The target is a bacterial DUF3368 domain-containing protein.

Target sequence: MLIVSDTTPIITLMKMGHLDILKHLYGKVLIPNAVYMELTGNKEFVAEASQVMDSDFLEVEEVDNEIAVTILQEVSGLDAGESEAIVMANSRKADLLVMDEHKGRGVAKKMGLPITGTIGLLLKAFDEGMFTAGDIEECIEKLKETNVRISEGLFDIMREHIKE

Starting minibinder sequence: SEDEEAVEALLSLSSAEVRAQVKKMLRAIRSGDPEPPGLIRFLRALRSGTPEERERIRRAFQKEFARLLASDDDFDDQ

A model of the two together, with the target as the first chain:
Amino acid sequence: MLIVSDTTPIITLMKMGHLDILKHLYGKVLIPNAVYMELTGNKEFVAEASQVMDSDFLEVEEVDNEIAVTILQEVSGLDAGESEAIVMANSRKADLLVMDEHKGRGVAKKMGLPITGTIGLLLKAFDEGMFTAGDIEECIEKLKETNVRISEGLFDIMREHIKE
Amino acid sequence: SEDEEAVEALLSLSSAEVRAQVKKMLRAIRSGDPEPPGLIRFLRALRSGTPEERERIRRAFQKEFARLLASDDDFDDQ
Repeated sequence: MLIVSDTTPIITLMKMGHLDILKHLYGKVLIPNAVYMELTGNKEFVAEASQVMDSDFLEVEEVDNEIAVTILQEVSGLDAGESEAIVMANSRKADLLVMDEHKGRGVAKKMGLPITGTIGLLLKAFDEGMFTAGDIEECIEKLKETNVRISEGLFDIMREHIKE
Repeated sequence: SEDEEAVEALLSLSSAEVRAQVKKMLRAIRSGDPEPPGLIRFLRALRSGTPEERERIRRAFQKEFARLLASDDDFDDQ
């Protein structure tokens, strides 16, 4: 199974203390070099950079079509991480692209790429028995604290999911 | 020059022509086509235009891209 991730889901999982769910769910996750540089190049978040560098399940790979990345960035206004993740997922025929940003998700959908985000990952971890309903409620509270822009409608969906 | 011609060609496109070029570019990205029509011209213009010319080109293309993304149209429709 081939999984590609953008930057924001990884940062969000790290801030909640749950980066390891990627390892437990998928074993290995590919990140393009632009995503790696974003995760490790922010001097304000040294602990997060160290966690990424020490990870044994985040594999850094070069995108093989730099021209496609450039065109996508210029035409869409997506950043380098998002553009590389989409191009890599497309060229590698990835089974899943992990991305939270609305415009990037829209592009991926139009290209026929299977896509999920941070919330989808948390709910999958719940369905697989890795999290209790209480763990999901704690994740919701942490998401509100981390300045991640998630709508109350999405939190309602999460709460309905864990009710069963 | 070819570079000046590329800039002028892109600056002269109507909104409908820009939309058609955006569709072609996105289809090429999805299919992995290494030399799609118009791609080389677009890259030349972005390398050789003045900052103002490059921003005008970007704005026009991003506008039509946003419209395409909001629509139900498939990239494959002609």

All structures and binding outcomes here are computed predictions, and none comes from an experiment.

## Step 1: F65N

Q: What happens when the binder's F65 is mutated to asparagine (F65N)?

A: The variant is predicted to bind far more weakly. F65, on the binder's fourth helix, rests against the target's V75, S76 and V107, whereas with N65 no reliable complex emerges. A small polar amide is probably a poor cover for two valines. The starting design remains the current lead.

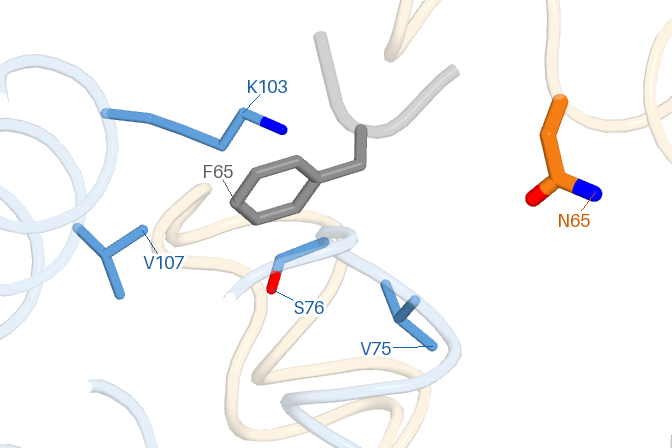
F65N overlaid on the earlier pose near target V75, S76, K103 and V107, with the old side chain gray, the new one orange and target residues blue. Each close-up shows one of several predicted models, with close polar atoms joined by dashes; a bond that most other predictions lack is treated as absent in the text.

## Step 2: R30F

Q: What does R30F do, on the binder's second helix?

A: Predicted binding is about the same, so the mutation is dropped. Both side chains lie against target M111, and the hydrogen bond to target N90 survives because it uses the binder's backbone. Elsewhere, binder F42 and L43 lose touch with target I71.

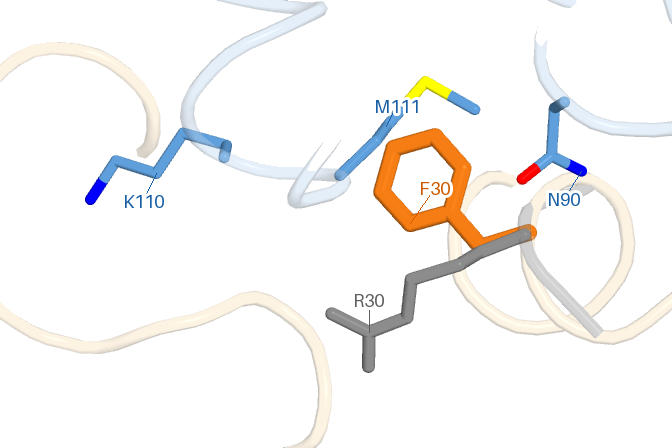
R30F beside target N90, K110 and M111.

## Step 3: L26S/F42Y

Q: How does the binder fare with L26S/F42Y?

A: It is predicted to bind much more weakly, and both mutations are discarded. Binder L26 only grazes target L72, and serine makes no lasting contact. On the third helix, Y42 keeps phenylalanine's contacts with target I71, E74 and V75. Binder R30 gains a hydrogen bond to the target's M111 backbone, but binder V22 and Q62 lose contact with target V75 and S76, respectively. Both mutations add polarity where nonpolar packing may matter, and their effects cannot be separated.

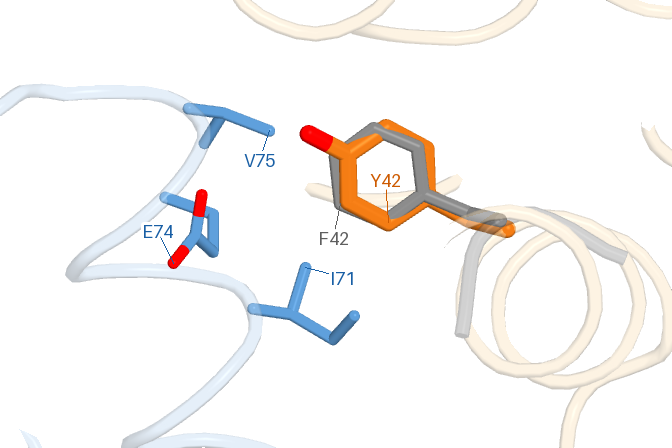
F42Y beside target I71, E74 and V75.

## Step 4: M25L

Q: What comes of M25L, on the second helix?

A: This design is predicted to bind more tightly and becomes the current lead. Leucine sits against target I71, as methionine does, but its surroundings change. Binder L39 now reaches target A68, binder I40 reaches target I67, and the backbone of binder D33 hydrogen-bonds to target N65, while binder F42 loses target E74. The branched, less flexible leucine may seat the neighboring helix and loop better.

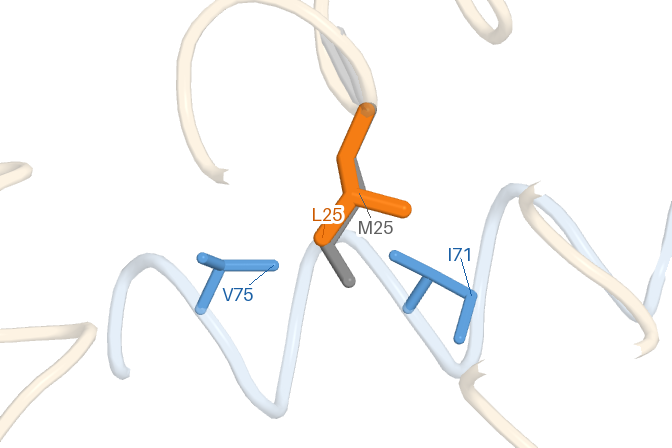
M25L beside target I71 and V75.

## Step 5: F65M/F75L

Q: With L25 in place, what is the effect of F65M/F75L?

A: The pair is predicted to bind more tightly, and the current lead now carries both. Binder M65 keeps target V75 and S76 but gives up V107. In the binder's tail, L75 touches target K110 and M111, where the previous lead's F75 touches only K110. Neither mutation can be credited alone. Still, methionine is accommodated where asparagine is not, suggesting that position 65 needs nonpolar bulk more than a ring.

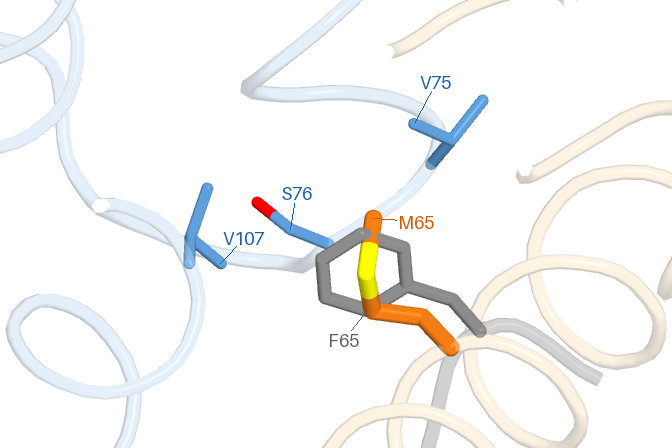
F65M beside target V75, S76 and V107.

## Step 6: Q62R

Q: Does Q62R, on the fourth helix, change anything?

A: Predicted binding hardly moves, and Q62 stays. The glutamine hydrogen-bonds to the backbone of target E74 and lies along V75, S76 and G77. Arginine does all this and adds a hydrogen bond to the target's Q73 backbone. That bond may do little more than replace one with water.

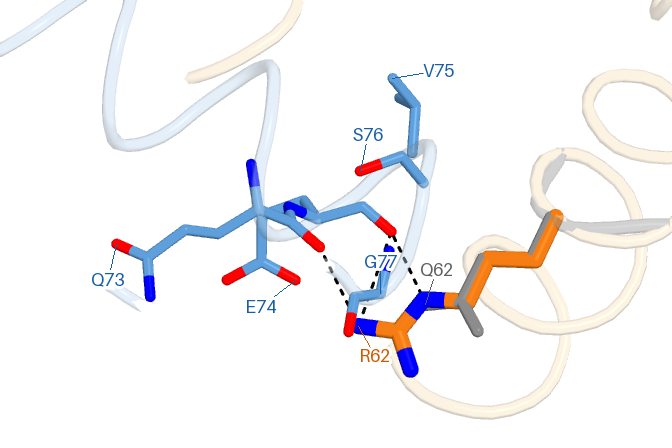
Q62R beside target Q73, E74, V75, S76 and G77.

## Step 7: P34N/Q62R

Q: What about the combination P34N/Q62R?

A: It is predicted to bind about as tightly as the current lead, so neither mutation is kept. In the loop after the binder's second helix, proline and asparagine alike only brush target D64 and N65. Binder R62 again bonds to the backbone of target Q73 and E74, without evident benefit.

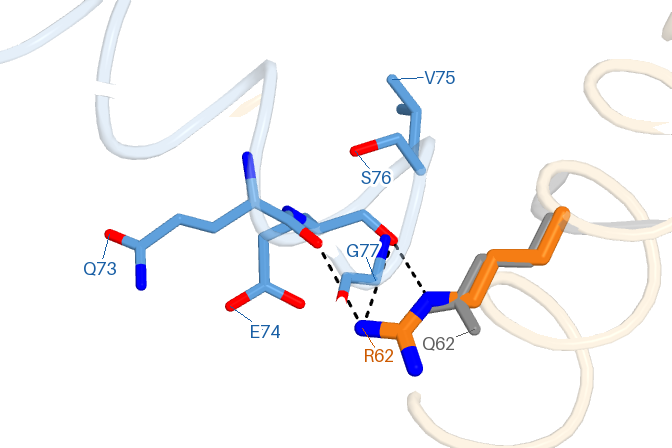
Q62R beside target Q73, E74, V75, S76 and G77.

## Step 8: R30Y/F61Q

Q: How does R30Y/F61Q compare with the current lead?

A: It is predicted to bind far more weakly and is set aside. In the current lead, binder R30 meets target N90 and M111, and F61, on the fourth helix, covers target V75. The variant has no dependable placement on the target. Since position 30 tolerated a ring earlier, putting polar glutamine against V75 is the likelier cause, though it is not tested alone.

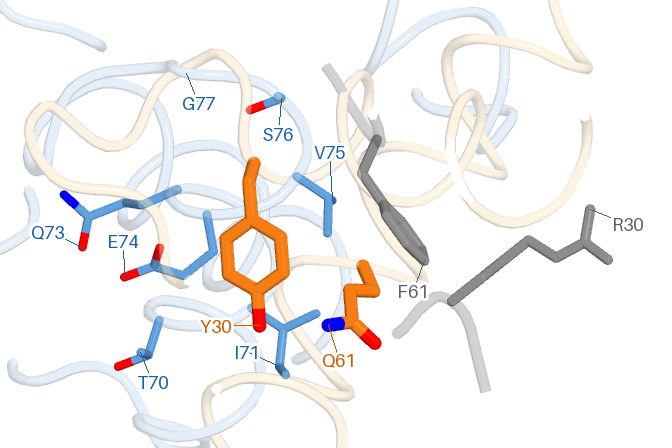
R30Y/F61Q overlaid on the earlier pose, with target T70, I71, Q73, E74, V75, S76 and G77.

## Step 9: P36A

Q: What follows from P36A, in the loop before the third helix?

A: Binding is predicted to stay much as it is, and the current lead stands. Binder P36 only skims target N65, and alanine makes no persistent contact, so there seems to be little to lose here.

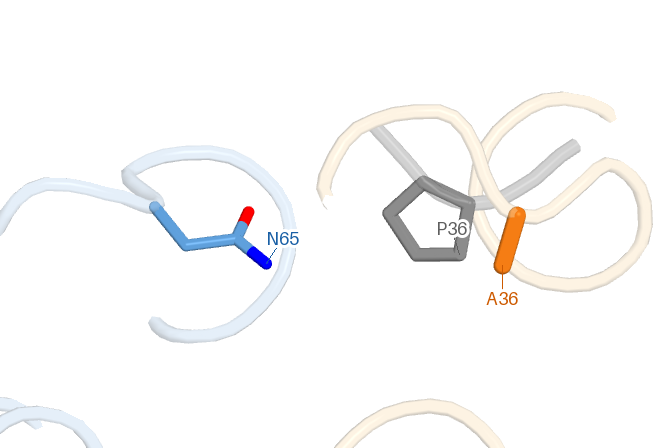
P36A beside target N65.

## Step 10: V18I/P34N

Q: Where does V18I/P34N leave the design?

A: It stays level with the current lead in predicted binding, and neither mutation is adopted. Binder position 18, on the second helix, has no regular target contact as valine or isoleucine. Binder N34 adds a glancing touch on target I67 to those on D64 and N65. Both positions appear peripheral.

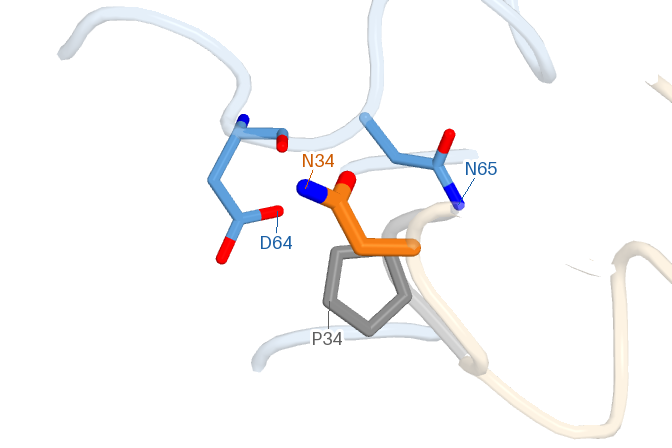
P34N beside target D64 and N65.

## Step 11: Q62R/L68V

Q: What does the fourth-helix pair Q62R/L68V do?

A: It makes no real difference to predicted binding and is not carried forward. Binder R62 repeats its extra bond to target Q73. Binder V68, like leucine, touches target K110 and hydrogen-bonds to it through the backbone, which a shorter side chain can still do. Binder L75 loses target M111, so that contact may not be essential.

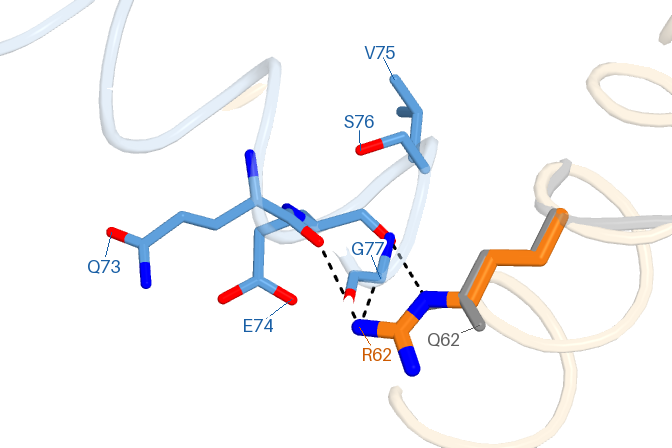
Q62R beside target Q73, E74, V75, S76 and G77.

## Step 12: L26R/P34F

Q: What is the result of L26R/P34F?

A: The design is predicted to bind much more weakly, so the current lead is unchanged. Binder L26 lightly touches target L72, V107 and M111, and P34 brushes D64 and N65, while the variant yields no trustworthy complex. Arginine may bring a charge into a nonpolar pocket. That would fit the loss with L26S/F42Y, but position 26 never changes alone, and F34 could also contribute.

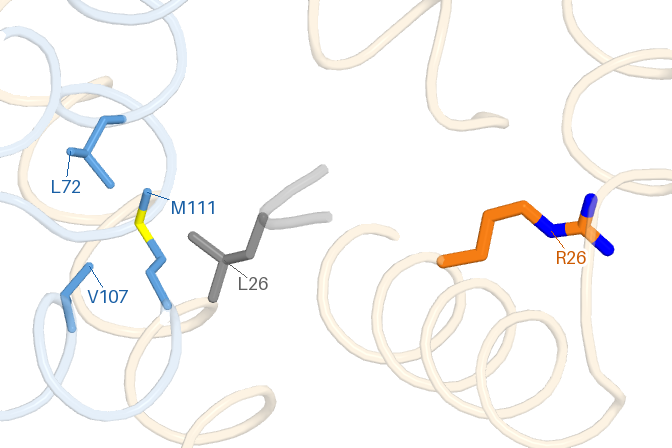
L26R overlaid on the earlier pose, with target L72, V107 and M111.

## Step 13: F42E

Q: How does F42E affect binding?

A: The variant is predicted to bind far more weakly, and F42 stays. The ring covers target I71 and V75, and with glutamate the complex cannot be modelled with confidence. A carboxylate would probably be costly to bury against these residues and might also repel nearby target E74.

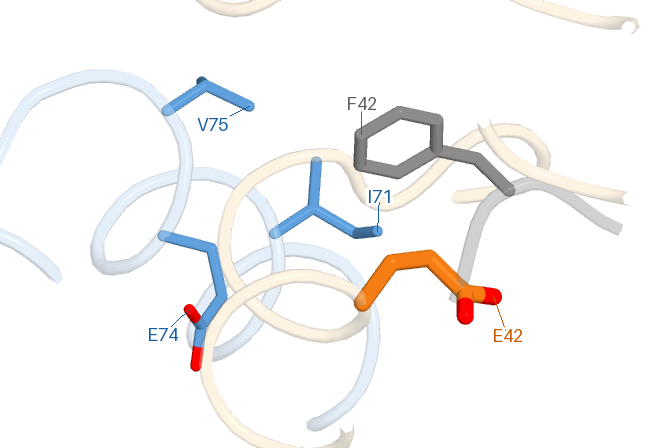
F42E overlaid on the earlier pose, with target I71, E74 and V75.

## Step 14: F61W

Q: What does F61W bring?

A: Predicted binding is essentially unchanged, so phenylalanine is retained. Either ring at binder position 61 rests on target V75. The larger one apparently fits, but it finds no new partner.

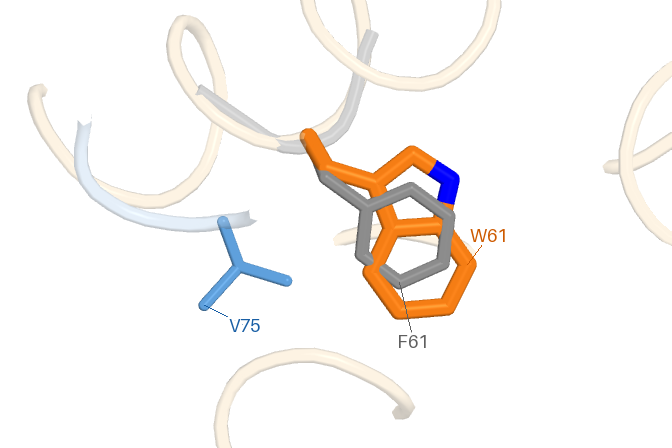
F61W beside target V75.

## Step 15: L25A/Q62L

Q: How does the design respond to L25A/Q62L?

A: It is predicted to bind much more weakly, and the pair is rejected. In the current lead, binder L25 presses on target I71 and binder Q62 hydrogen-bonds to the target's E74 backbone. The variant has no credible bound arrangement. Alanine may leave a cavity, and leucine's side chain cannot make that bond, so either or both could be responsible.

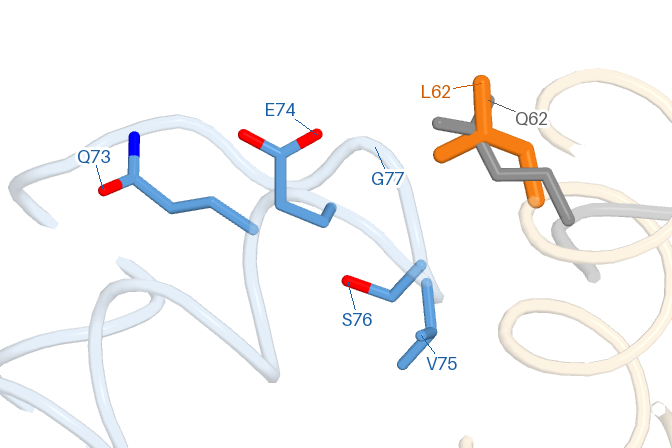
Q62L overlaid on the earlier pose, with target Q73, E74, V75, S76 and G77.

## Step 16: F42W

Q: What happens with F42W?

A: It is predicted to bind about as well as the current lead and is not kept. Binder W42 holds phenylalanine's contacts with target I71 and V75 and also reaches E74. With room for tryptophan, the loss with glutamate probably reflects charge or missing nonpolar surface, and ring size is an unlikely explanation for L26S/F42Y.

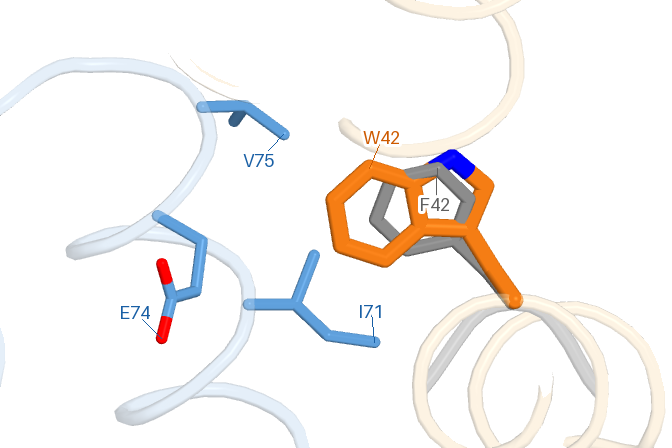
F42W beside target I71, E74 and V75.

## What the target wants

The best design overall carries M25L/F65M/F75L. It is predicted to bind far more tightly than the starting design, with a confidently modelled interface.

Final sequence: SEDEEAVEALLSLSSAEVRAQVKKLLRAIRSGDPEPPGLIRFLRALRSGTPEERERIRRAFQKEMARLLASDDDLDDQ

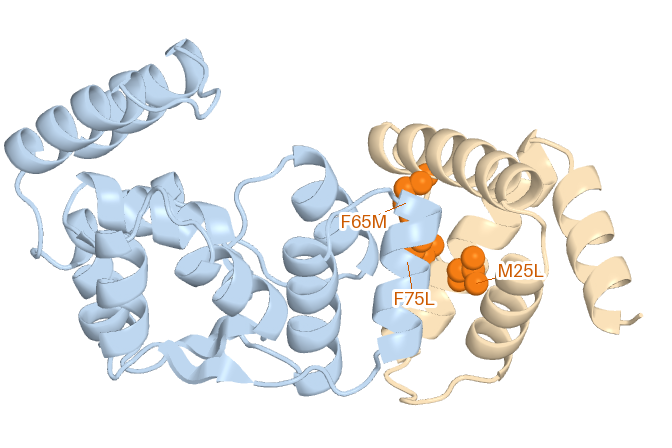
The final complex, with the target pale blue, the binder pale orange and the side chains changed by M25L/F65M/F75L as orange spheres.

The predictions favor nonpolar cover along the target helix from I67 to V75. Binder L25, L39, F42 and L43 surround target I71, with I29 and I40 extending the patch, while binder F42, F61 and M65 cover target V75. Leucine is preferred to methionine at 25, phenylalanine or tryptophan serves at 42 and 61, and methionine suits 65, at least alongside L75. Binder L68, L69 and L75 rest on a second target helix, from K103 to M111.

Polar contacts border this core. Binder R58 forms a salt bridge with target E74, and glutamine or arginine at 62 bonds to that residue's backbone. The binder's own backbone bonds to target N65, N90 and K110.

The predictions argue against a small polar residue at binder position 65 or an acid at 42. Less certainly, because the mutations come in pairs, they disfavor polar residues at 26 and 61, alanine at 25 and loss of the hydrogen-bond donor at 62. Larger rings, the extra bond from R62 and the changes tried at peripheral positions 18, 34 and 36 bring no predicted gain.